Point mutations in a minibinder against an ABM domain-containing protein

The starting design is a helical minibinder of 90 residues, and its target is an ABM domain-containing protein from Actinomycetota.

Target sequence: MLGLIVRFNLKDAEAAQKFDALVAEISRQVESSEPGTLLYVVNTVEGAPLSRIFYEVYADGDAFEAHEATEHIKYFLNERERYITDLRVEFVTPVSGKNRPDVR

Starting design: SILARLYEAAKRGPGAFLELLRAYLEEAKANGELADLDDALSFMSRALIRFYEIADEEQQRTTQEYYNRVSNAKSADEGFALMDEFIDSM

Predicted structure:
């Protein structure tokens, strides 16, 4: 399994609203059309209203490849530049926990 | 596809992967391929994830650093320069 924790920093409150609308649509398409994307959870951050944290888990590198190759992710990559100032990615490996992919 | 060839090269180890990656990037730049920022970042991020899966611990740390720098790049040329730097550091 391949996990990513991604922090997006957003330009301002208007950009955050537009980013959230974009991500809501992207999340629906991930859920409906990406069987290899095991987790795709978008979080707000307490005390940091211009930040979002994504927790993403892919079955393997092929699943990540399939995710990146979709039209909705290509669209997301293009459009997010309007709203973000930067991002930070931590690569993680799920090792234990509740609701771990492959159990439910 | 070049990603499929990189996947096969990964089975032979990090050296084979990096050799193919550099050759492809040089050819792509010379031919004007991956000139669009989104196309460049998409390919480069996917290649870096493939390498991360076969890399040792020190290589993984460097790969994560360059994944972040590539993900924040503002032009395809910046992406190519970062990938050259990444490969040279391996």
């Amino acid at each position: 399994m391949l996990g990513l924790i991604v922090r997006f920093n957003l330009k301002d409150a208007e950009a955050a609203q537009k980013f959230d609308a974009l991500v809501a649509e992207i999340s629906r398409q991930v859920e409906s059309s990406e069987p290899g994307t095991l987790l795709y959870v978008v979080n707000t951050v307490e005390g940091a209203p211009l930040s979002r944290i994504f927790y993403e888990v892919y079955a393997d590198g092929d699943a990540f490849e399939a995710h990146e190759a979709t039209e909705h992710i290509k669209y997301f990559l293009n459009e997010r530049e309007r709203y973000i100032t930067d991002l930070r990615v931590e690569f993680v490996t799920p090792v234990s926990g509740k609701n771990r992919p492959d159990v439910r | 596809s070049i990603l499929a060839r990189l996947y096969e090269a990964a089975k032979r180890g990090p050296g084979a992967f990096l050799e193919l990656l550099r050759a492809y990037l040089e050819e792509a730049k010379a031919n004007g391929e991956l000139a669009d920022l989104d196309d460049a970042l998409s390919f480069m991020s996917r290649a870096l994830i493939r390498f991360y899966e076969i890399a040792d611990e020190e290589q993984q740390r460097t790969t994560q650093e360059y994944y972040n720098r590539v993900s924040n790049a503002k032009s395809a040329d910046e992406g190519f320069a970062l990938m050259d730097e990444f490969i040279d550091s391996m």

All structures and binding outcomes described here are computed predictions, not measurements.

The binder meets the target mainly through helices 3 and 4. On helix 3, Ile49 rests against target Leu2, Phe64 and Phe91, while Arg46 and Arg50 form salt bridges with Glu65 and Asp62 of a target helix. Helix 4 follows a target strand: binder Tyr67 lies against its Val89 and Phe91, and binder Gln64, Asn68 and Asn72 hydrogen-bond to its backbone. Each design is made from, and compared with, the best so far, called the template.

1. L3K, in helix 1, leaves computed binding about the same. Leucine lies against target Glu65, and lysine keeps that contact while adding a salt bridge. Binder Arg50, however, loses its packing against target Asp62. The new charge pair brings no net gain, and the starting design remains the template.

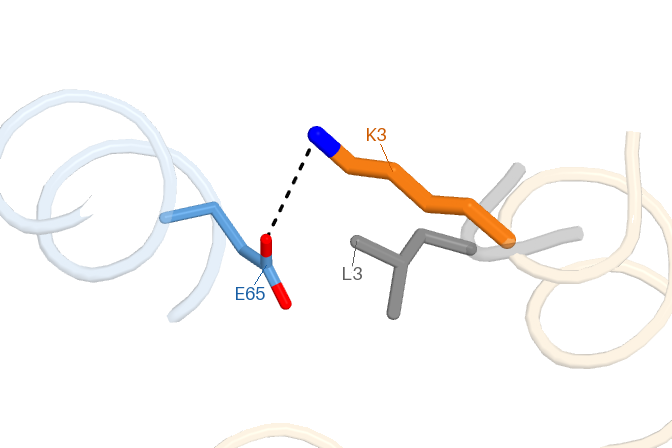
L3K beside target Glu65, with the old side chain in gray, the new one in orange and the target in blue. Dashes in these pictures mark polar contacts in a single prediction; the text goes by what most predictions agree on, which may be fewer bonds.

2. With R46Y, in helix 3, the design is predicted to bind worse. Arginine reaches target Glu65 and Glu68 and pairs with the charge of Glu65, whereas tyrosine only leans against Glu65. Binder Arg50 also stops packing against target Asp62. A bulky, rigid ring seems a poor fit for this acidic patch.

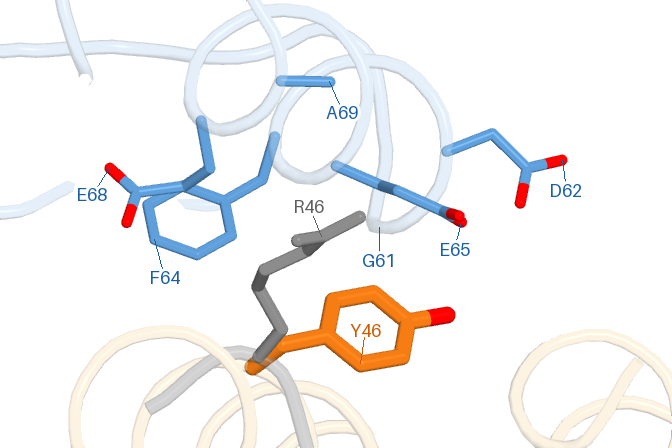
R46Y among target Asp62, Phe64, Glu65 and Glu68.

3. R46K is computed to be unfavorable. Lysine preserves the positive charge, yet it makes no salt bridge to target Glu65 and only grazes Glu68. The contacts of binder Leu3 with target Glu65 and binder Asp38 with target Asn78 disappear as well. Charge alone evidently does not reproduce arginine's fit, and the template is unchanged.

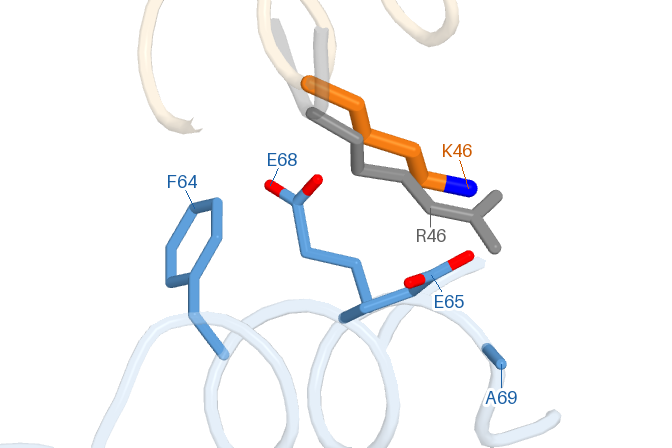
R46K near target Phe64, Glu65, Glu68 and Ala69.

4. With Y67F, in helix 4, computed binding goes up sharply. The ring keeps its contacts with target Val89 and Phe91 and now also reaches Leu4 and Phe64. Burying a hydroxyl without a partner is costly, so removing it probably lets the ring settle into this hydrophobic patch. Elsewhere, binder Leu37 meets target Glu81, binder Asp38 shifts from target Asn78 to Lys74, and binder Asp39 forms a salt bridge with that lysine. Binder Arg46 loses its salt bridge to target Glu65, and binder Gln64 its bond to the backbone of target Phe91. This design becomes the template.

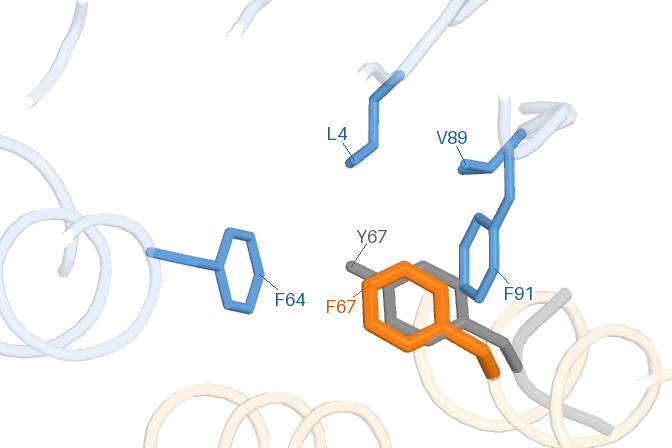
Y67F with target Leu4, Phe64, Val89 and Phe91.

5. The N72Y design, altered in helix 4, is predicted to bind far worse. Asparagine hydrogen-bonds to the backbone of target Leu87; with tyrosine, the binder cannot be placed reliably on the target. The large ring plausibly both breaks that bond and crowds the strand. Binder Asn72 stays.

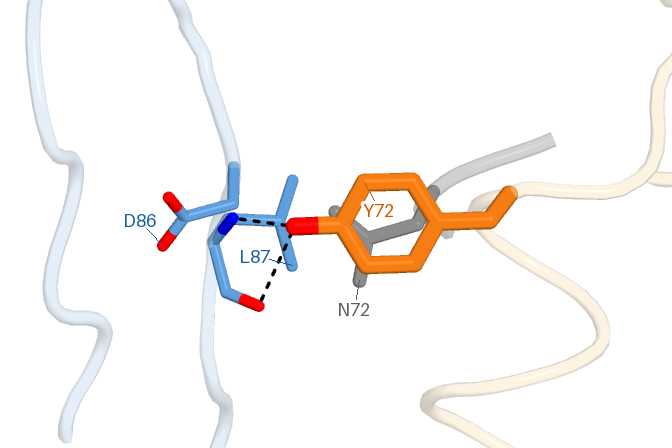
N72Y beside target Asp86 and Leu87.

6. A73V, in the loop after helix 4, makes little difference to computed binding. Either side chain only brushes target Glu81, which suggests that the position lies at the fringe of the interface. Binder Leu41 gains a contact with target Leu77, but the mutation is not carried forward.

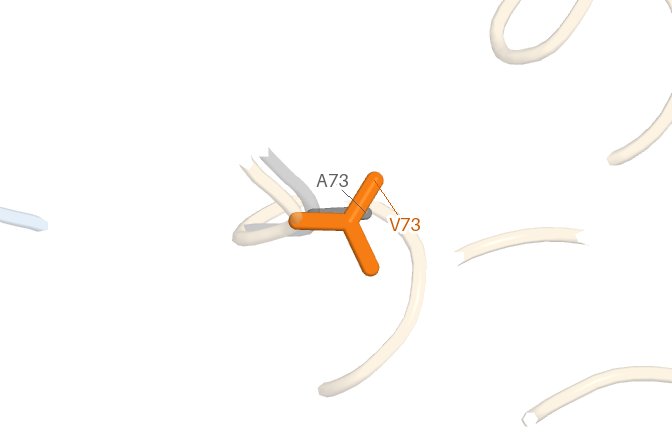
A73V, with no target residue near enough to be drawn.

7. N68L, in helix 4, is computed to be strongly unfavorable. Asparagine sits against target Val89 and hydrogen-bonds to its backbone, while the leucine design has no dependable modelled position. Leucine is similar in size but has no polar side-chain atoms, so the missing bond is a likely cause. The template keeps Asn68.

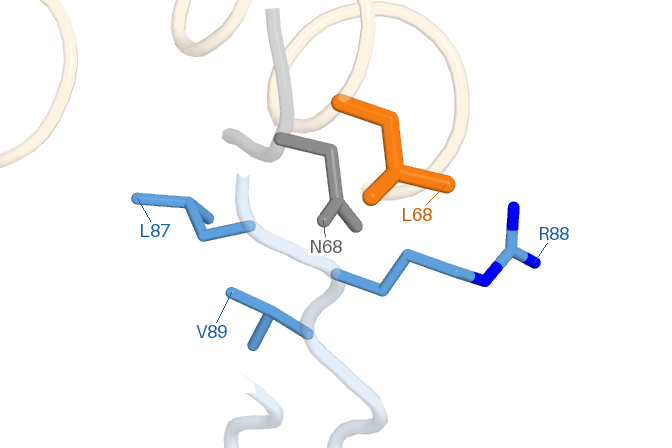
N68L alongside target Leu87, Arg88 and Val89.

8. With Q64M, a turn earlier in helix 4, computed binding goes down. Methionine preserves glutamine's contact with target Phe91 but gives up the hydrogen bond to target Glu90. Binder Asp38 regains contact with target Asn78, apparently too little to compensate for the lost amide. Glutamine is retained.

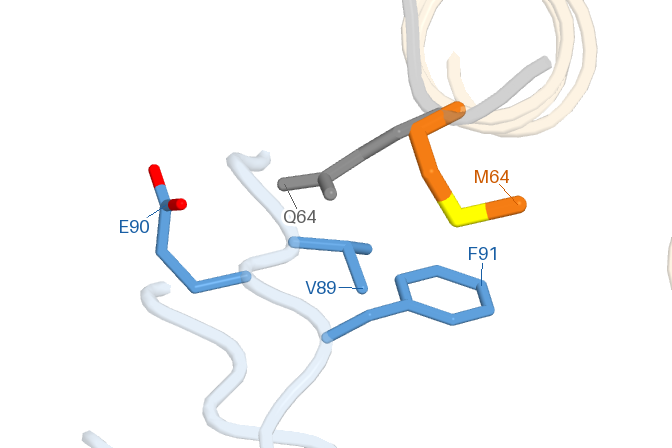
Q64M next to target Val89, Glu90 and Phe91.

9. R46T, in helix 3, is computed to be favorable. In the current template, arginine lies along target Glu65, Glu68 and Ala69, but it has no salt bridge and sits close to the positive charge of target Lys74. Threonine touches only Glu65. It probably relieves the repulsion while avoiding tyrosine's bulk and lysine's charge, although those residues were tested on the starting design, where arginine still had a salt bridge to lose. The template now carries R46T/Y67F.

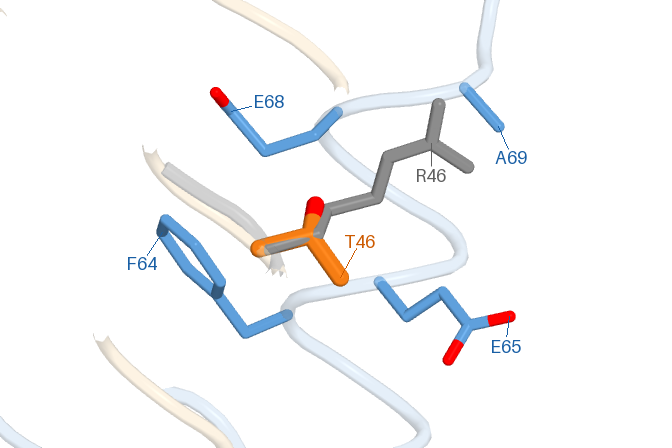
R46T facing target Phe64, Glu65, Glu68 and Ala69.

10. With L41V, in helix 3, computed binding goes down steeply. Leucine makes only glancing contact with target Glu68, Leu77 and Arg80, and valine makes none that persists. Binder Ser42 gains a hydrogen bond to target Glu68, but binder Leu37 leaves target Glu81, and binder Asp38 and Asp39 leave target Lys74. Leucine may position this end of the helix in a way that the shorter, β-branched valine cannot. It is kept.

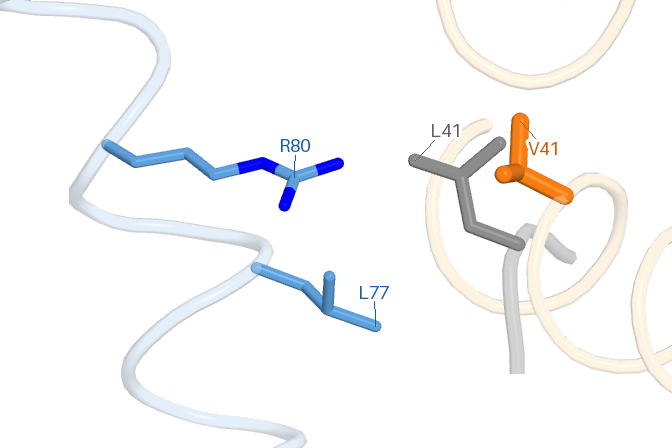
L41V near target Leu77 and Arg80.

11. The L37A design is predicted to bind much worse. Leucine, near the start of helix 3, rests against target Glu81, which alanine fails to reach. Binder Asp38 and Asp39 again lose target Lys74, and binder Ser42 moves its hydrogen bond from the backbone of target Glu68 to the side chain. The resemblance to L41V suggests that both leucines support the same local arrangement, and both stay.

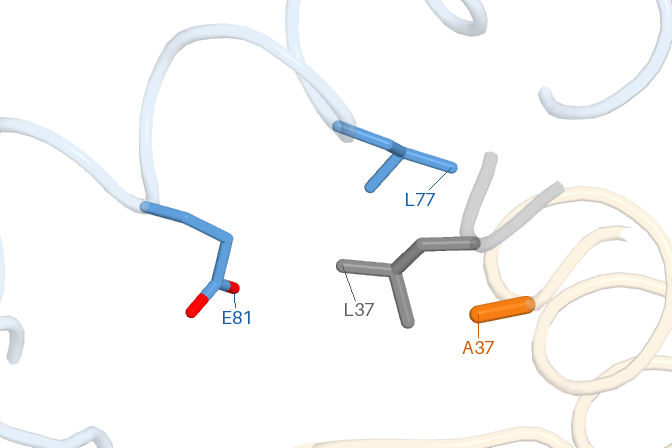
L37A with target Leu77 and Glu81.

12. Y52F, in helix 3, is computed to be neutral. Both rings lie against target Phe91, and no other contact changes. Unlike the hydroxyl at binder position 67, this one appears neither to help nor to hinder. The template keeps tyrosine.

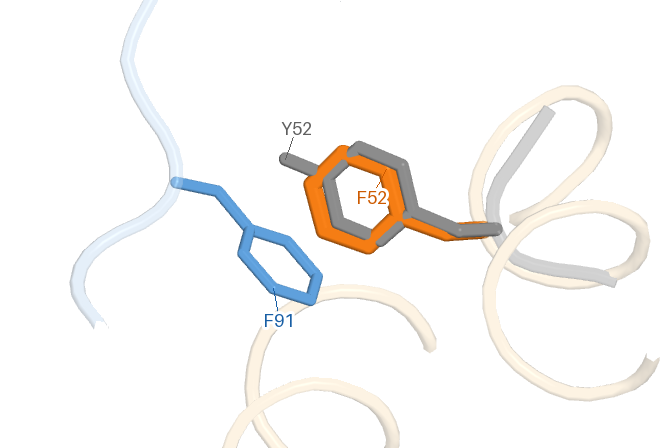
Y52F beside target Phe91.

13. F67M, in helix 4, is computed to be highly unfavorable. Phenylalanine spans target Leu4, Phe64, Val89 and Phe91, whereas methionine leaves the binder's placement uncertain. Hydrophobicity alone seems insufficient: taken with the tyrosine result, this points to a preference for a flat ring without a polar tip. Binder Phe67 remains.

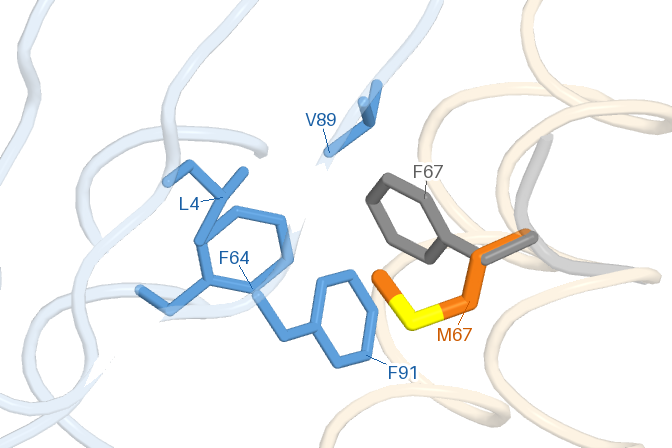
F67M laid onto the template's pose, with target Leu4, Phe64, Val89 and Phe91.

14. With N68H, the design is predicted to bind far worse. Histidine still touches target Arg88 but loses asparagine's packing and backbone hydrogen bond at target Val89. Binder Asn72 gains contact with target Leu87 as binder Ser71 loses it, and binder Arg50 and Gln64 part from target Gly61 and Glu90, respectively. The ring is polar but probably the wrong shape to reach the backbone, and it is not adopted.

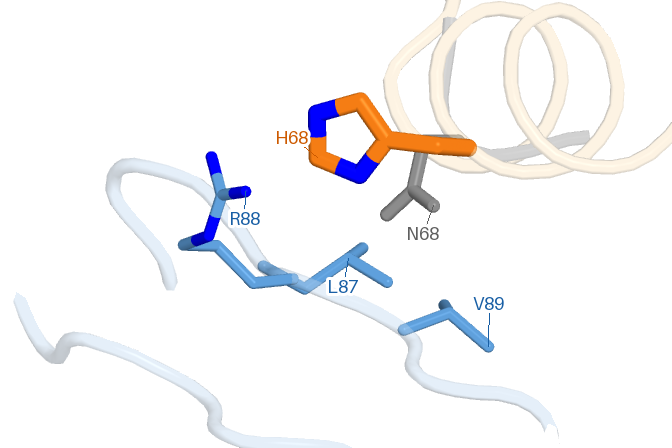
N68H against target Leu87, Arg88 and Val89.

15. N68T leaves computed binding essentially level. Threonine loses asparagine's packing against target Arg88 and Val89 but preserves the hydrogen bond to the Val89 backbone. Binder Gln64 switches its hydrogen bond from target Glu90 to the backbone of Phe91. Set beside leucine and histidine, threonine suggests that the backbone bond is what matters at binder position 68. The template is unchanged.

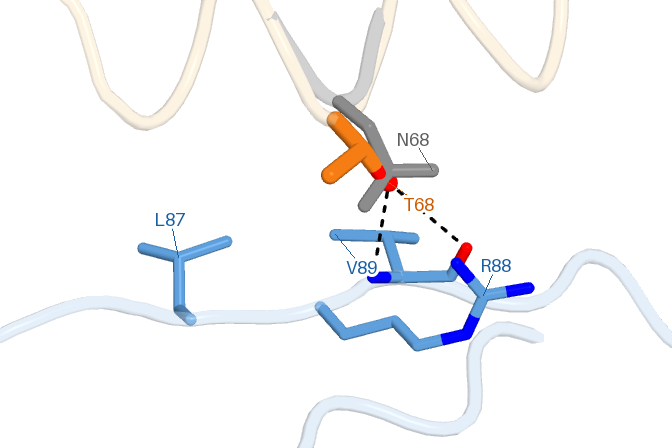
N68T with target Leu87, Arg88 and Val89.

16. With E53K, in helix 3, computed binding goes down. Glutamate accepts a hydrogen bond from the backbone of target Gly61, something a lysine side chain cannot do. Lysine merely skims target Met1, and binder Arg50 loses its packing against target Gly61 and Asp62. The site appears to want an acceptor, and glutamate stays.

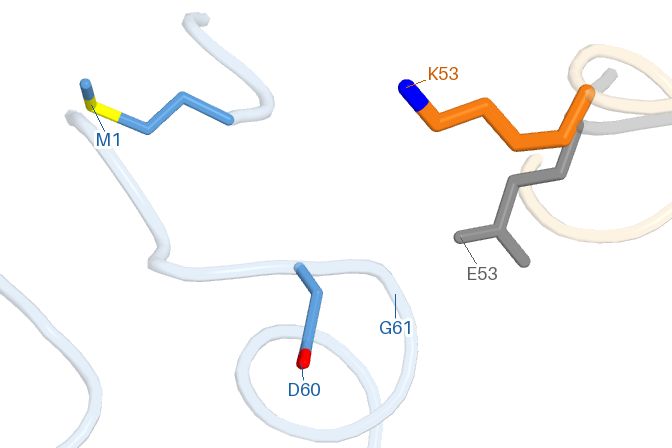
E53K near target Met1, Asp60 and Gly61.

17. The D38G design, altered early in helix 3, is predicted to bind better. Aspartate lies against target Lys74 and Asn78. Glycine instead hydrogen-bonds to Asn78 through its own backbone, and binder Asp36 gains a bond to the same residue. Removing the side chain presumably allows a closer approach, and glycine costs less at the start of a helix than in its middle. The mutation joins the template.

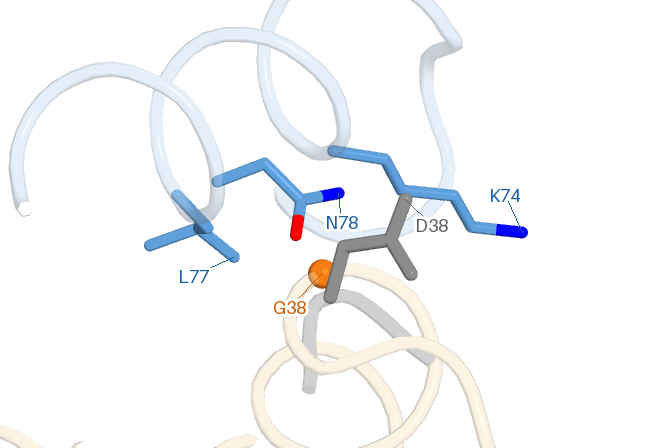
D38G opposite target Lys74, Leu77 and Asn78.

18. D36N, in the loop before helix 3, leaves computed binding about where it was. Aspartate hydrogen-bonds to target Asn78, which asparagine scarcely reaches. The bond from binder Gly38 to target Asn78 and the salt bridge from binder Asp39 to target Lys74 also vanish. The contacts do not explain why these losses cost so little. The mutation is not kept.

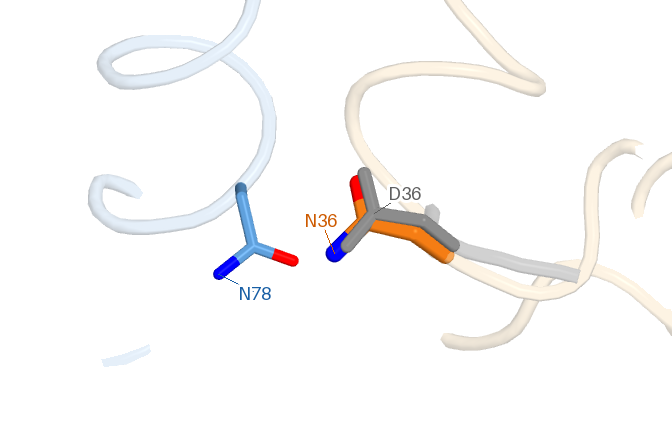
D36N beside target Asn78.

The best overall is design 17, D38G/R46T/Y67F. It is predicted to bind far better than the starting design, and its interface is modelled with confidence.

Final design: SILARLYEAAKRGPGAFLELLRAYLEEAKANGELADLGDALSFMSTALIRFYEIADEEQQRTTQEYFNRVSNAKSADEGFALMDEFIDSM

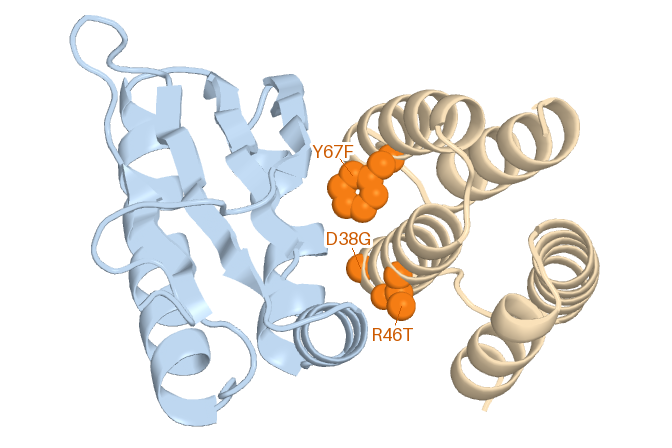
The final complex, with the target in pale blue, the binder in pale orange and the side chains that differ from the start as orange spheres.

Against this target, the predictions favor a hydrophobic center flanked by well-placed hydrogen bonds. Binder position 67 does best with phenylalanine, rather than tyrosine or methionine, against target Leu4, Phe64, Val89 and Phe91. Binder Ile49, which was not varied, and either tyrosine or phenylalanine at position 52 complete the center. Along the target strand from Leu87 to Phe91, the binder needs polar side chains of suitable reach: glutamine at 64, asparagine or threonine at 68, and asparagine at 72. Nonpolar or bulky replacements there are computed to be unfavorable.

Facing the target helices, the predictions favor leucine at binder positions 37 and 41, glycine at 38, a small neutral threonine at 46 when Phe67 is present, and glutamate as an acceptor at 53. They argue against shortening either leucine, placing tyrosine or lysine at 46, or reversing the charge at 53.